Editing a minibinder against a Bacteroidota steroid delta-isomerase domain protein

The target was a steroid delta-isomerase domain protein from Bacteroidota.

Target sequence: MKKEFINTKCSYLLLIFCLFTGVTQAQVGTKKNNLKETAEQVVQRQLEAYNARNIEAFMATYSDSVKLYRYPHRLISKGKKSMRKGYARMFEKVTELHCKIVKRIVLGNKVIDQERVTGFPGWKKNGPLEAVAVYTVKNGLIDSVTFIRGK

Starting binder sequence: SAKDEFIKEAIKRLRSAMKSLGSDLGDLTDDELTSIIEAFLDDNDYDIEETLDDVLFYIDVIRA

Predicted starting complex, target first:
């Protein structure tokens, strides 16, 4: 059994491998302390959480005041509480959920994704759900989303 | 059954609600709607209003 408290601070070779784990940590795509993510990076992290069906990682990308809209401007939800309830149920039930980005446009604090989403129970088998999502990012968090259907 | 009657009523209200909001459920069949509605029934103790709210949210955000 690896002594994880020793491993987190040290695996057995960690004293020597501290140099390697230091280098690995210096690999530092893990800039978790860097709150200056671009709008695209925030939205990409949200997509990865969505595809992992990880409700905690997903909700962490949204502001407390987030608003979801159906185009042109119908409010679907406001705030994280109702949004979390809906997405948590979806992530639990839709085990084959997957969102593929067909095209992405980045314009300042806006990210616009043409999406193809699959895996929905009760969804017709004739093809993926196709939509556009328009994200507005403020202060490193998604503050609003407008969903646009293709049909 | 009581479940079947609940689902039949929920579908009717869903189609009416989406039409009145200027949205369309597209080409979802009653069988597809049934599957979606069933996902939320037990969690809401067959409360039709809460079930419809959950189903509408589900359709809106996954059918973006």
């Amino acid at each position: 059994m690896k002594k994880e408290f020793i491993n987190t601070k040290c695996s057995y070779l960690l004293l020597i491998f501290c140099l390697f784990t230091g280098v690995t940590q210096a690999q530092v795509g893990t800039k978790k302390n860097n709150l200056k993510e671009t709008a695209e990076q925030v939205v990409q992290r949200q997509l990865e959480a969505y595809n992992a069906r990880n409700i905690e990682a997903f909700m962490a990308t949204y502001s407390d005041s987030v608003k979801l809209y159906r185009y042109p401007h119908r409010l679907i939800s406001k705030g994280k509480k109702s949004m979390r309830k809906g997405y948590a149920r979806m992530f639990e039930k839709v085990t084959e959920l997957h969102c593929k980005i067909v095209k992405r446009i980045v314009l300042g604090n806006k990210v616009i994704d043409q999406e193809r989403v699959t895996g929905f129970p009760g969804w017709k088998k004739n093809g993926p759900l196709e939509a556009v999502a328009v994200y507005t990012v403020k202060n490193g968090l998604i503050d609003s989303v407008t969903f646009i259907r293709g049909k | 059954s009581a479940k079947d009657e609940f689902i039949k009523e929920a579908i009717k209200r869903l189609r009416s609600a989406m039409k009145s909001l200027g949205s369309d459920l597209g080409d979802l069949t009653d069988d597809e709607l049934t599957s979606i509605i069933e996902a939320f029934l037990d969690d809401n103790d067959y409360d039709i209003e809460e079930t419809l709210d959950d189903v509408l949210f589900y359709i809106d955000v996954i059918r973006a």

All structures and binding effects here are model predictions, and experiments might show something different.

The first candidate changed R to F at position 63, on the binder's third helix, where the arginine lay against the target's W123 and L129. The binder was predicted to be far tighter, and this became the template, the design on which further edits were made. The new ring met the target's F120 and L129, and its backbone hydrogen-bonded to R149. Binder F40 also gained contacts with the target's R89, M90 and K93. An aromatic ring probably suited this greasy patch better than a positive charge did, especially with target R149 nearby.

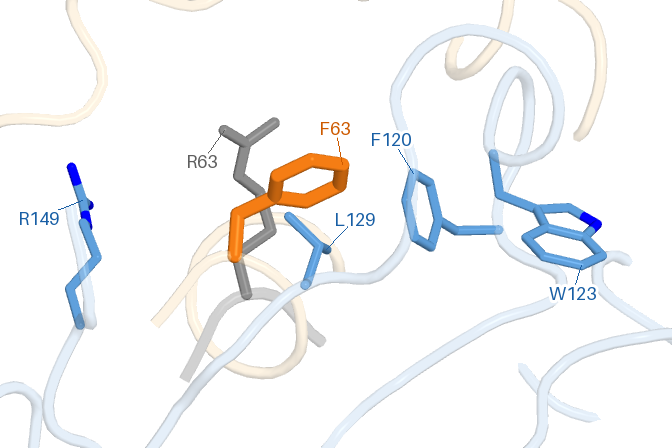
R to F at position 63 beside target F120, W123, L129 and R149, with the old side chain gray, the new one orange and target residues blue. These views use one predicted model apiece and draw its polar contacts as dashes; the text goes by what most predictions agree on, which may be fewer bonds.

The next candidate combined L to E at position 21, D to E at 27, D to R at 60 and I to N at 62. On the target, L21 had touched R74, D27 had grazed K151, D60 had paired with R74 and touched I76, and I62 had rested on M90 and L97. The modelled complex was about equally stable, so the template stayed. E27 formed a salt bridge with target K151, E21 held R74 through its backbone, R60 kept only I76, and N62 moved to F120. The new salt bridge may have offset the lost one.

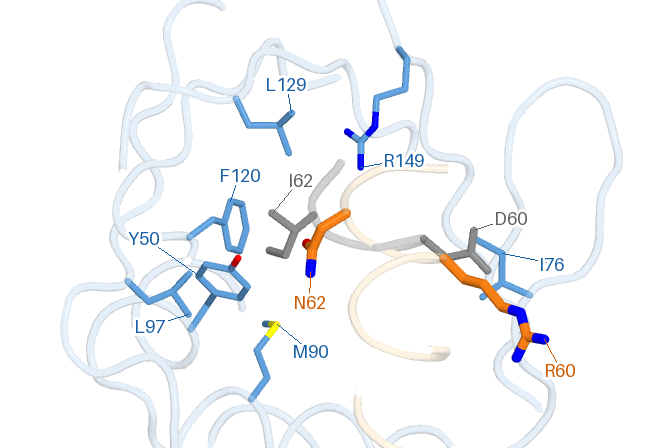
I to N at position 62 and D to R at 60, with target I76, M90, L97 and F120.

Then came L to F at position 21, D to H at 53, D to N at 54 and D to M at 60. Binder L21 and D60 had both engaged target R74, D53 had been at the edge of K85, and D54 had formed a salt bridge with R89. The predicted grip loosened, and the edits were dropped. H53, N54 and M60 touched the target's K85, R89 and I76 respectively, and the backbone of F21 bonded to R74, but the salt bridges at 54 and 60 were gone. Stripping several acids from a binder facing such a basic surface was a plausible cause.

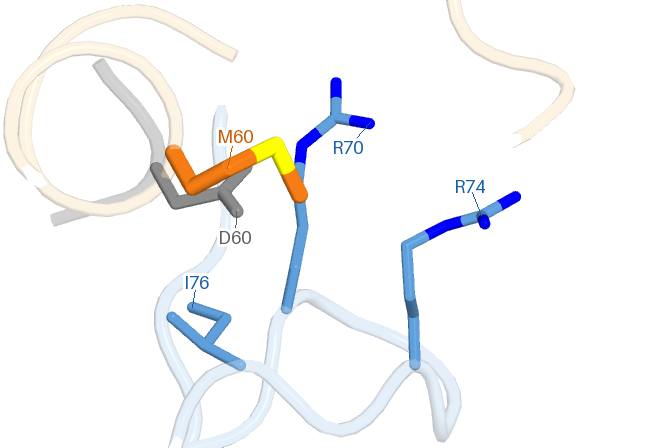
D to M at position 60, with target R70, R74 and I76.

Another candidate carried L to V at position 21, A to K at 39, F to L at 40 and D to E at 54. Beforehand, L21 touched the target's R74, A39 brushed K93 and P121, F40 spread across R89, M90, K93 and V94, and D54 paired with R89. The binder was likely far looser than the template, which was retained. E54 kept the salt bridge and K39 reached the backbone of target K93, but V21 lost hold and L40 kept only a backbone hydrogen bond to R89. Binder F63 also lost the target's F120 and R149. Losing the broad ring at 40 may have mattered, though it was not tested alone here.

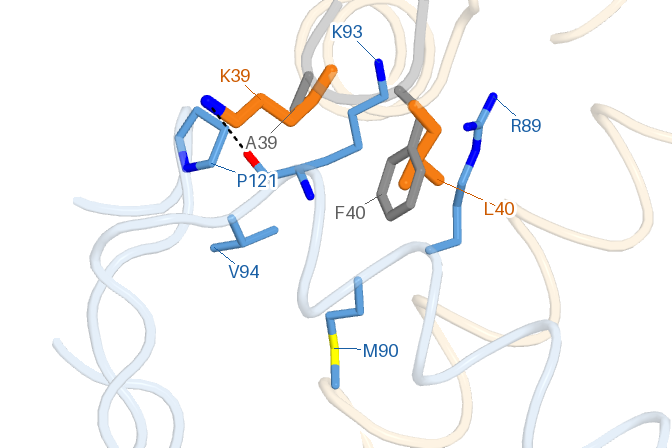
F to L at position 40 and A to K at 39, with target R89, M90, K93, V94 and P121.

Next, S to V at position 35 and A to V at 39, both on the second helix, were combined with D to R at 60 and I to N at 62. S35 and A39 had sat by target P121, with A39 also just reaching K93; D60 had engaged R74 and I76, and I62 had engaged M90 and L97. The complex was predicted to be more stable, and this became the template.

V35 now covered the target's P121 and G122, and V39 settled against K93 and P121. R60 made hydrogen bonds to target R70 and L75 that involved backbone atoms, although its charge lay close to R74, and N62 touched F120. The edits at 60 and 62 had brought no net gain in their earlier combination, which suggested that the valines helped by adding nonpolar surface around the proline. The partner edits differed, however, so the credit belonged to the set.

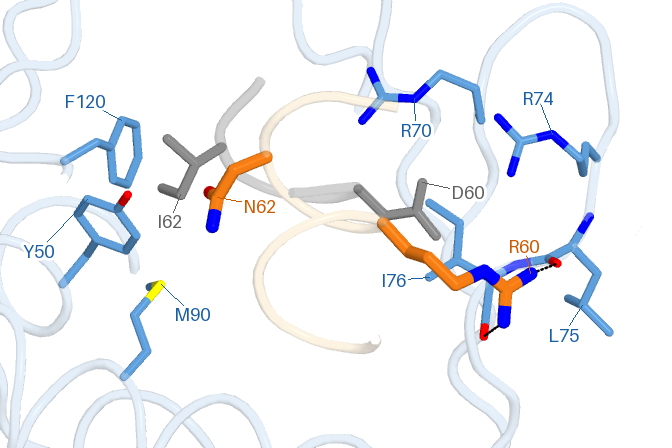
D to R at position 60 and I to N at 62, with target R70, R74, L75, I76, M90 and F120.

A to E at position 2 altered a first-helix residue that had no lasting contact with the target. The computed grip neither tightened nor loosened, and the template was unchanged. The glutamate also stayed clear of the target, which probably explained the indifference, although binder D43 picked up a salt bridge to target K93.

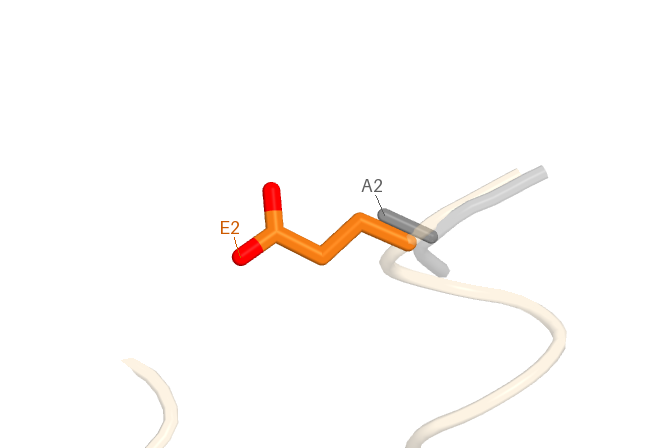
A to E at position 2, with no target residue close enough to be drawn.

L to Y at position 33 changed a second-helix residue that likewise lay off the interface. The binder was predicted to be far looser, and the edit was discarded. The tyrosine made no steady contact either. Elsewhere, binder S23 let go of target R74 and binder E32 lost the K124 backbone, while new bonds formed to the target's R149 and R70. These contacts did not explain so large a loss; the bigger side chain may have disturbed the binder's own packing.

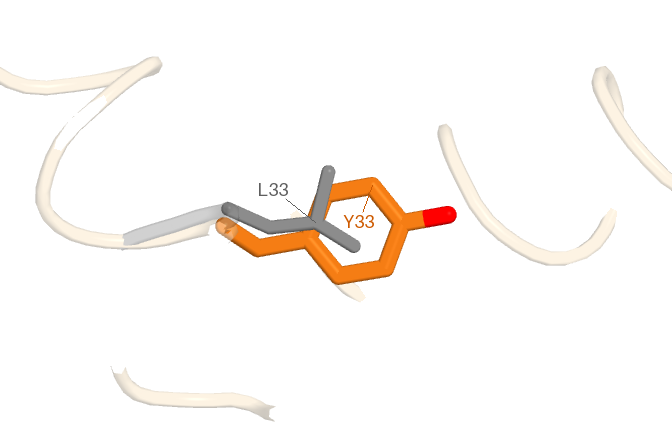
L to Y at position 33, with no target residue near enough to show.

The following candidate made D to E at position 43, F to L at 57, Y to F at 58 and V to L at 61. On the target, D43 had paired with R89, and F57 had lain over M83, G86 and Y87. Y58 had touched M90 and F120 while hydrogen-bonding to the P121 backbone, and V61 had met Y87 and F147 with a backbone bond to R70. The modelled complex was much less stable, and the template stood.

The binder shifted on the target. E43 lost contact, L57 slid to target K85 and G86, L61 moved to G86 and Y87, and F58 kept its nonpolar contacts but had no hydroxyl to offer. Each swap was conservative, so together they suggested that this surface was sensitive to exact shape.

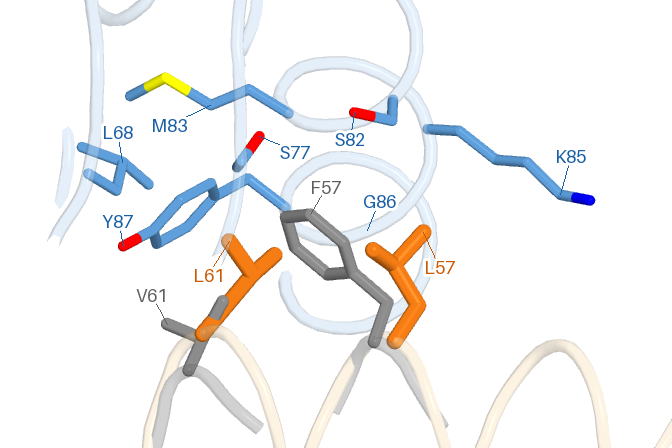
V to L at position 61 and F to L at 57, with target M83, K85, G86 and Y87.

V to E at position 39, D to Q at 53, F to H at 57 and F to E at 63 were then tried together. V39 had touched the target's K93 and P121, D53 had paired with K85, F57 had covered M83, G86 and Y87, and F63 had nestled among F120, W123 and L129. The predicted grip loosened greatly, and none of the edits was kept. The binder could not be placed reliably, so no new contacts could be read. Putting polar groups into several nonpolar contacts at once probably cost too much.

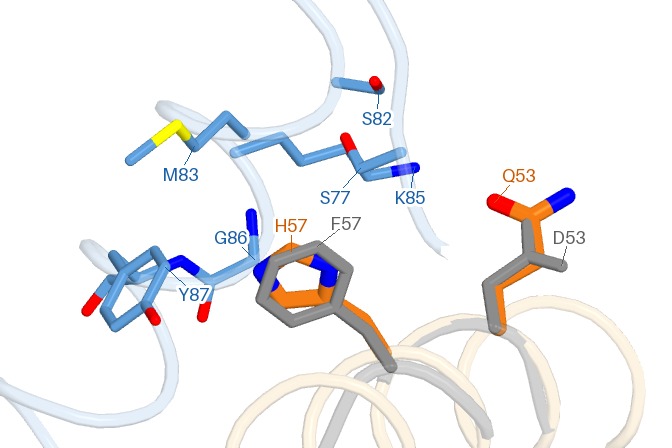
F to H at position 57 and D to Q at 53, laid onto the earlier design's pose, with target M83, K85, G86 and Y87.

F to E at position 40 replaced the ring lying against the target's R89 and K93. The binder was likely far looser than the template, which stayed in place. No trustworthy binding arrangement emerged. An acid might seem a natural partner for two basic residues, but their long side chains also offer nonpolar surface, and the ring had probably been using it.

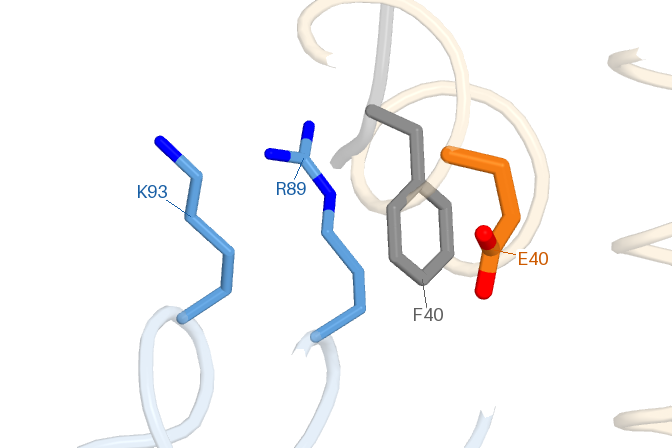
F to E at position 40, with target R89 and K93.

V to I at position 61 enlarged a residue that touched target Y87 and F147 and bonded to R70 through its backbone. The complex was computed to be about as stable as before, and the valine was retained. The isoleucine kept target Y87 and gained M90, but gave up F147 and R70. This looked like an even trade at a site with room for another branched hydrophobic residue.

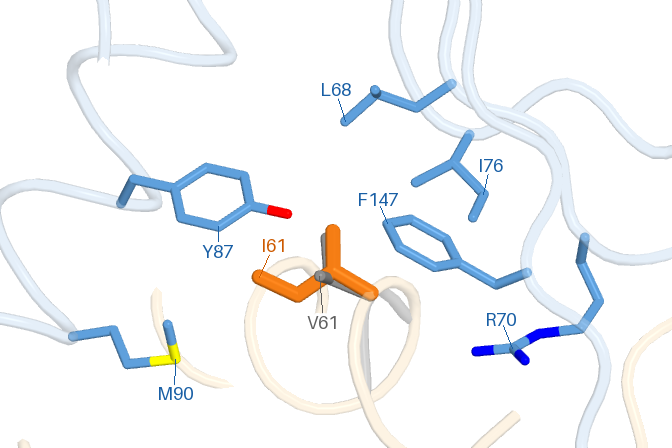
V to I at position 61, with target R70, Y87, M90 and F147.

F to Q at position 40 returned to the ring beside target R89 and K93. The modelled grip loosened sharply, and the template was kept. Again the binder had no dependable placement. Since neutral glutamine fared like glutamate, the missing ring was a likelier cause than the added charge, in keeping with the earlier leucine-containing candidate.

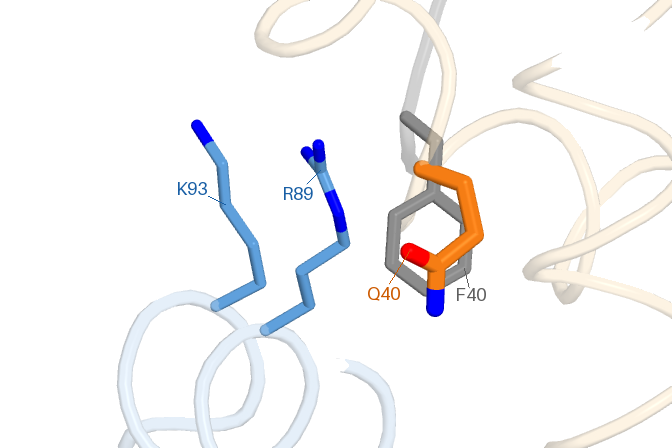
F to Q at position 40, with target R89 and K93.

Another set comprised E to D at position 32, I to K at 36, N to H at 44 and A to Q at 64. E32 had touched the target's G122 and bonded to the K124 backbone, I36 had skimmed P121 and G122, N44 had just reached R89, and the backbone of A64 had bonded to R74. The binder was expected to be far looser, and the set was dropped. Its position on the target was too uncertain to assign blame. A shorter reach at 32, or a lysine at 36 near an already basic surface, could have contributed.

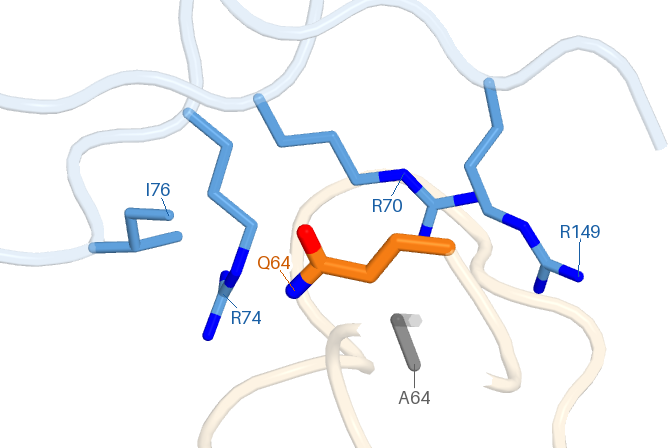
A to Q at position 64, with target R70, R74, I76 and R149.

I to A at position 36 trimmed the side chain that lightly touched target P121 and G122. The predicted complex was about equally stable, so the template remained. The alanine lost that contact, and some polar links to the target's R74 and K124 gave way to others. The isoleucine had apparently contributed little to the interface.

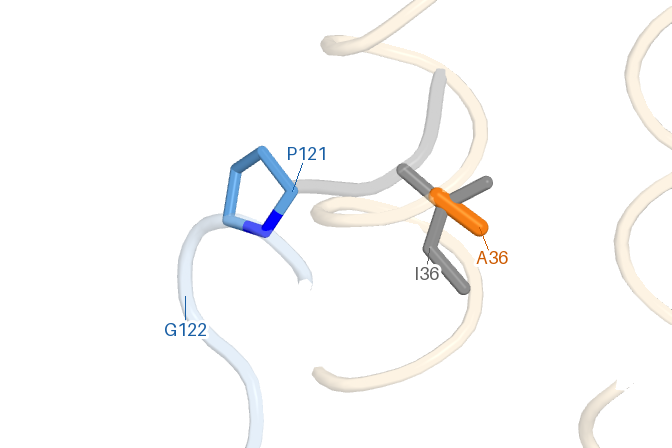
I to A at position 36, with target P121 and G122.

Y to W at position 58 enlarged the ring that lay on target M90 and F120 and hydrogen-bonded to the P121 backbone. The computed grip loosened, and the tyrosine stayed. Tryptophan kept the nonpolar contacts and added target L129, but lost the hydrogen bond, while binder D27 and E32 both released target K124. Extra surface apparently did not replace the tyrosine's bond, which the phenylalanine tried earlier had also lacked.

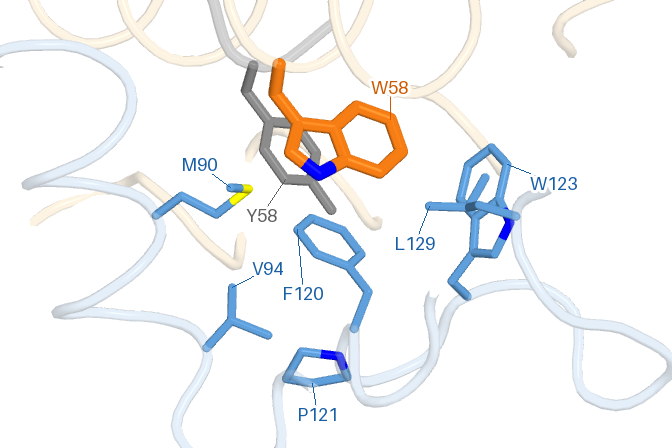
Y to W at position 58, with target M90, F120, P121 and L129.

D to E at position 31 lengthened a second-helix residue with no persistent target contact. The binder was likely on par with the template, and the edit was not adopted. The glutamate also made no contact, so little change was unsurprising for a swap that preserved charge.

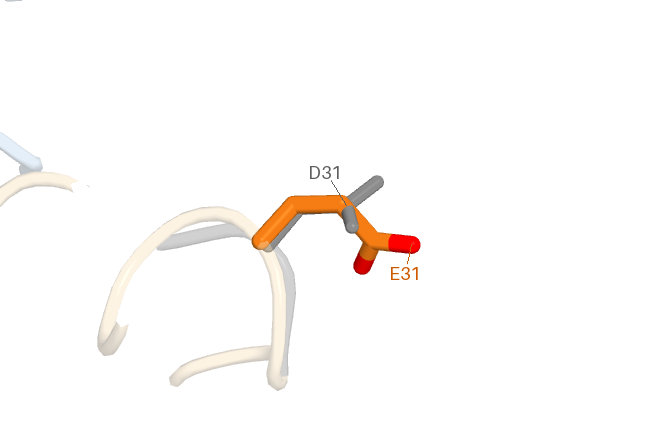
D to E at position 31, with no target residue within drawing range.

The best design overall carried R to F at position 63, S to V at 35, A to V at 39, D to R at 60 and I to N at 62. It was predicted to bind far more tightly than the starting binder, with a confidently modelled interface.

Final binder sequence: SAKDEFIKEAIKRLRSAMKSLGSDLGDLTDDELTVIIEVFLDDNDYDIEETLDDVLFYIRVNFA

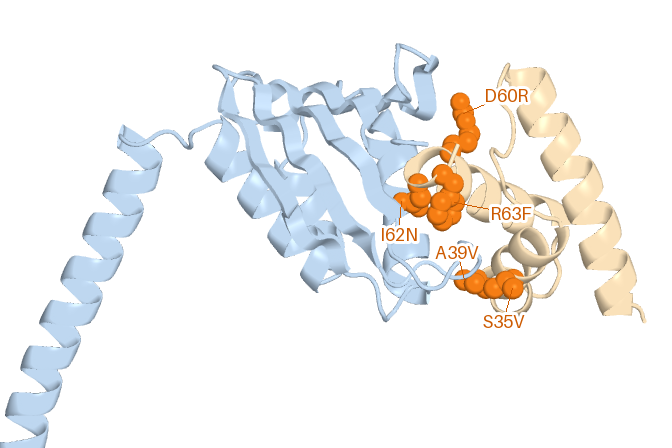
The whole final complex, with the target pale blue, the binder pale orange and side chains that differ from the start as orange spheres.

For this target, the predictions favored a nonpolar, largely aromatic centre. The clearest preferences were binder F63 against the target's F120, W123 and L129, F40 against R89 and K93, and Y58 against M90 and F120 with its bond to the P121 backbone. Binder F57 over target M83, G86 and Y87, and the valines at 35 and 39 around target P121, were supported only by combined edits. Position 61 accepted valine or isoleucine.

Around that centre, the favored design placed binder acids at 27, 43, 50, 53 and 54 opposite the target's K124, K151, R89 and K85, although the acid at 60 could be given up in combination with other edits. The predictions argued against polar replacements at 40, tryptophan at 58, removing several acids at once, and reshaping several central side chains together. They tolerated glutamate at 2 and 31 and alanine at 36, but strongly disfavored tyrosine at 33, even though that position did not touch the target.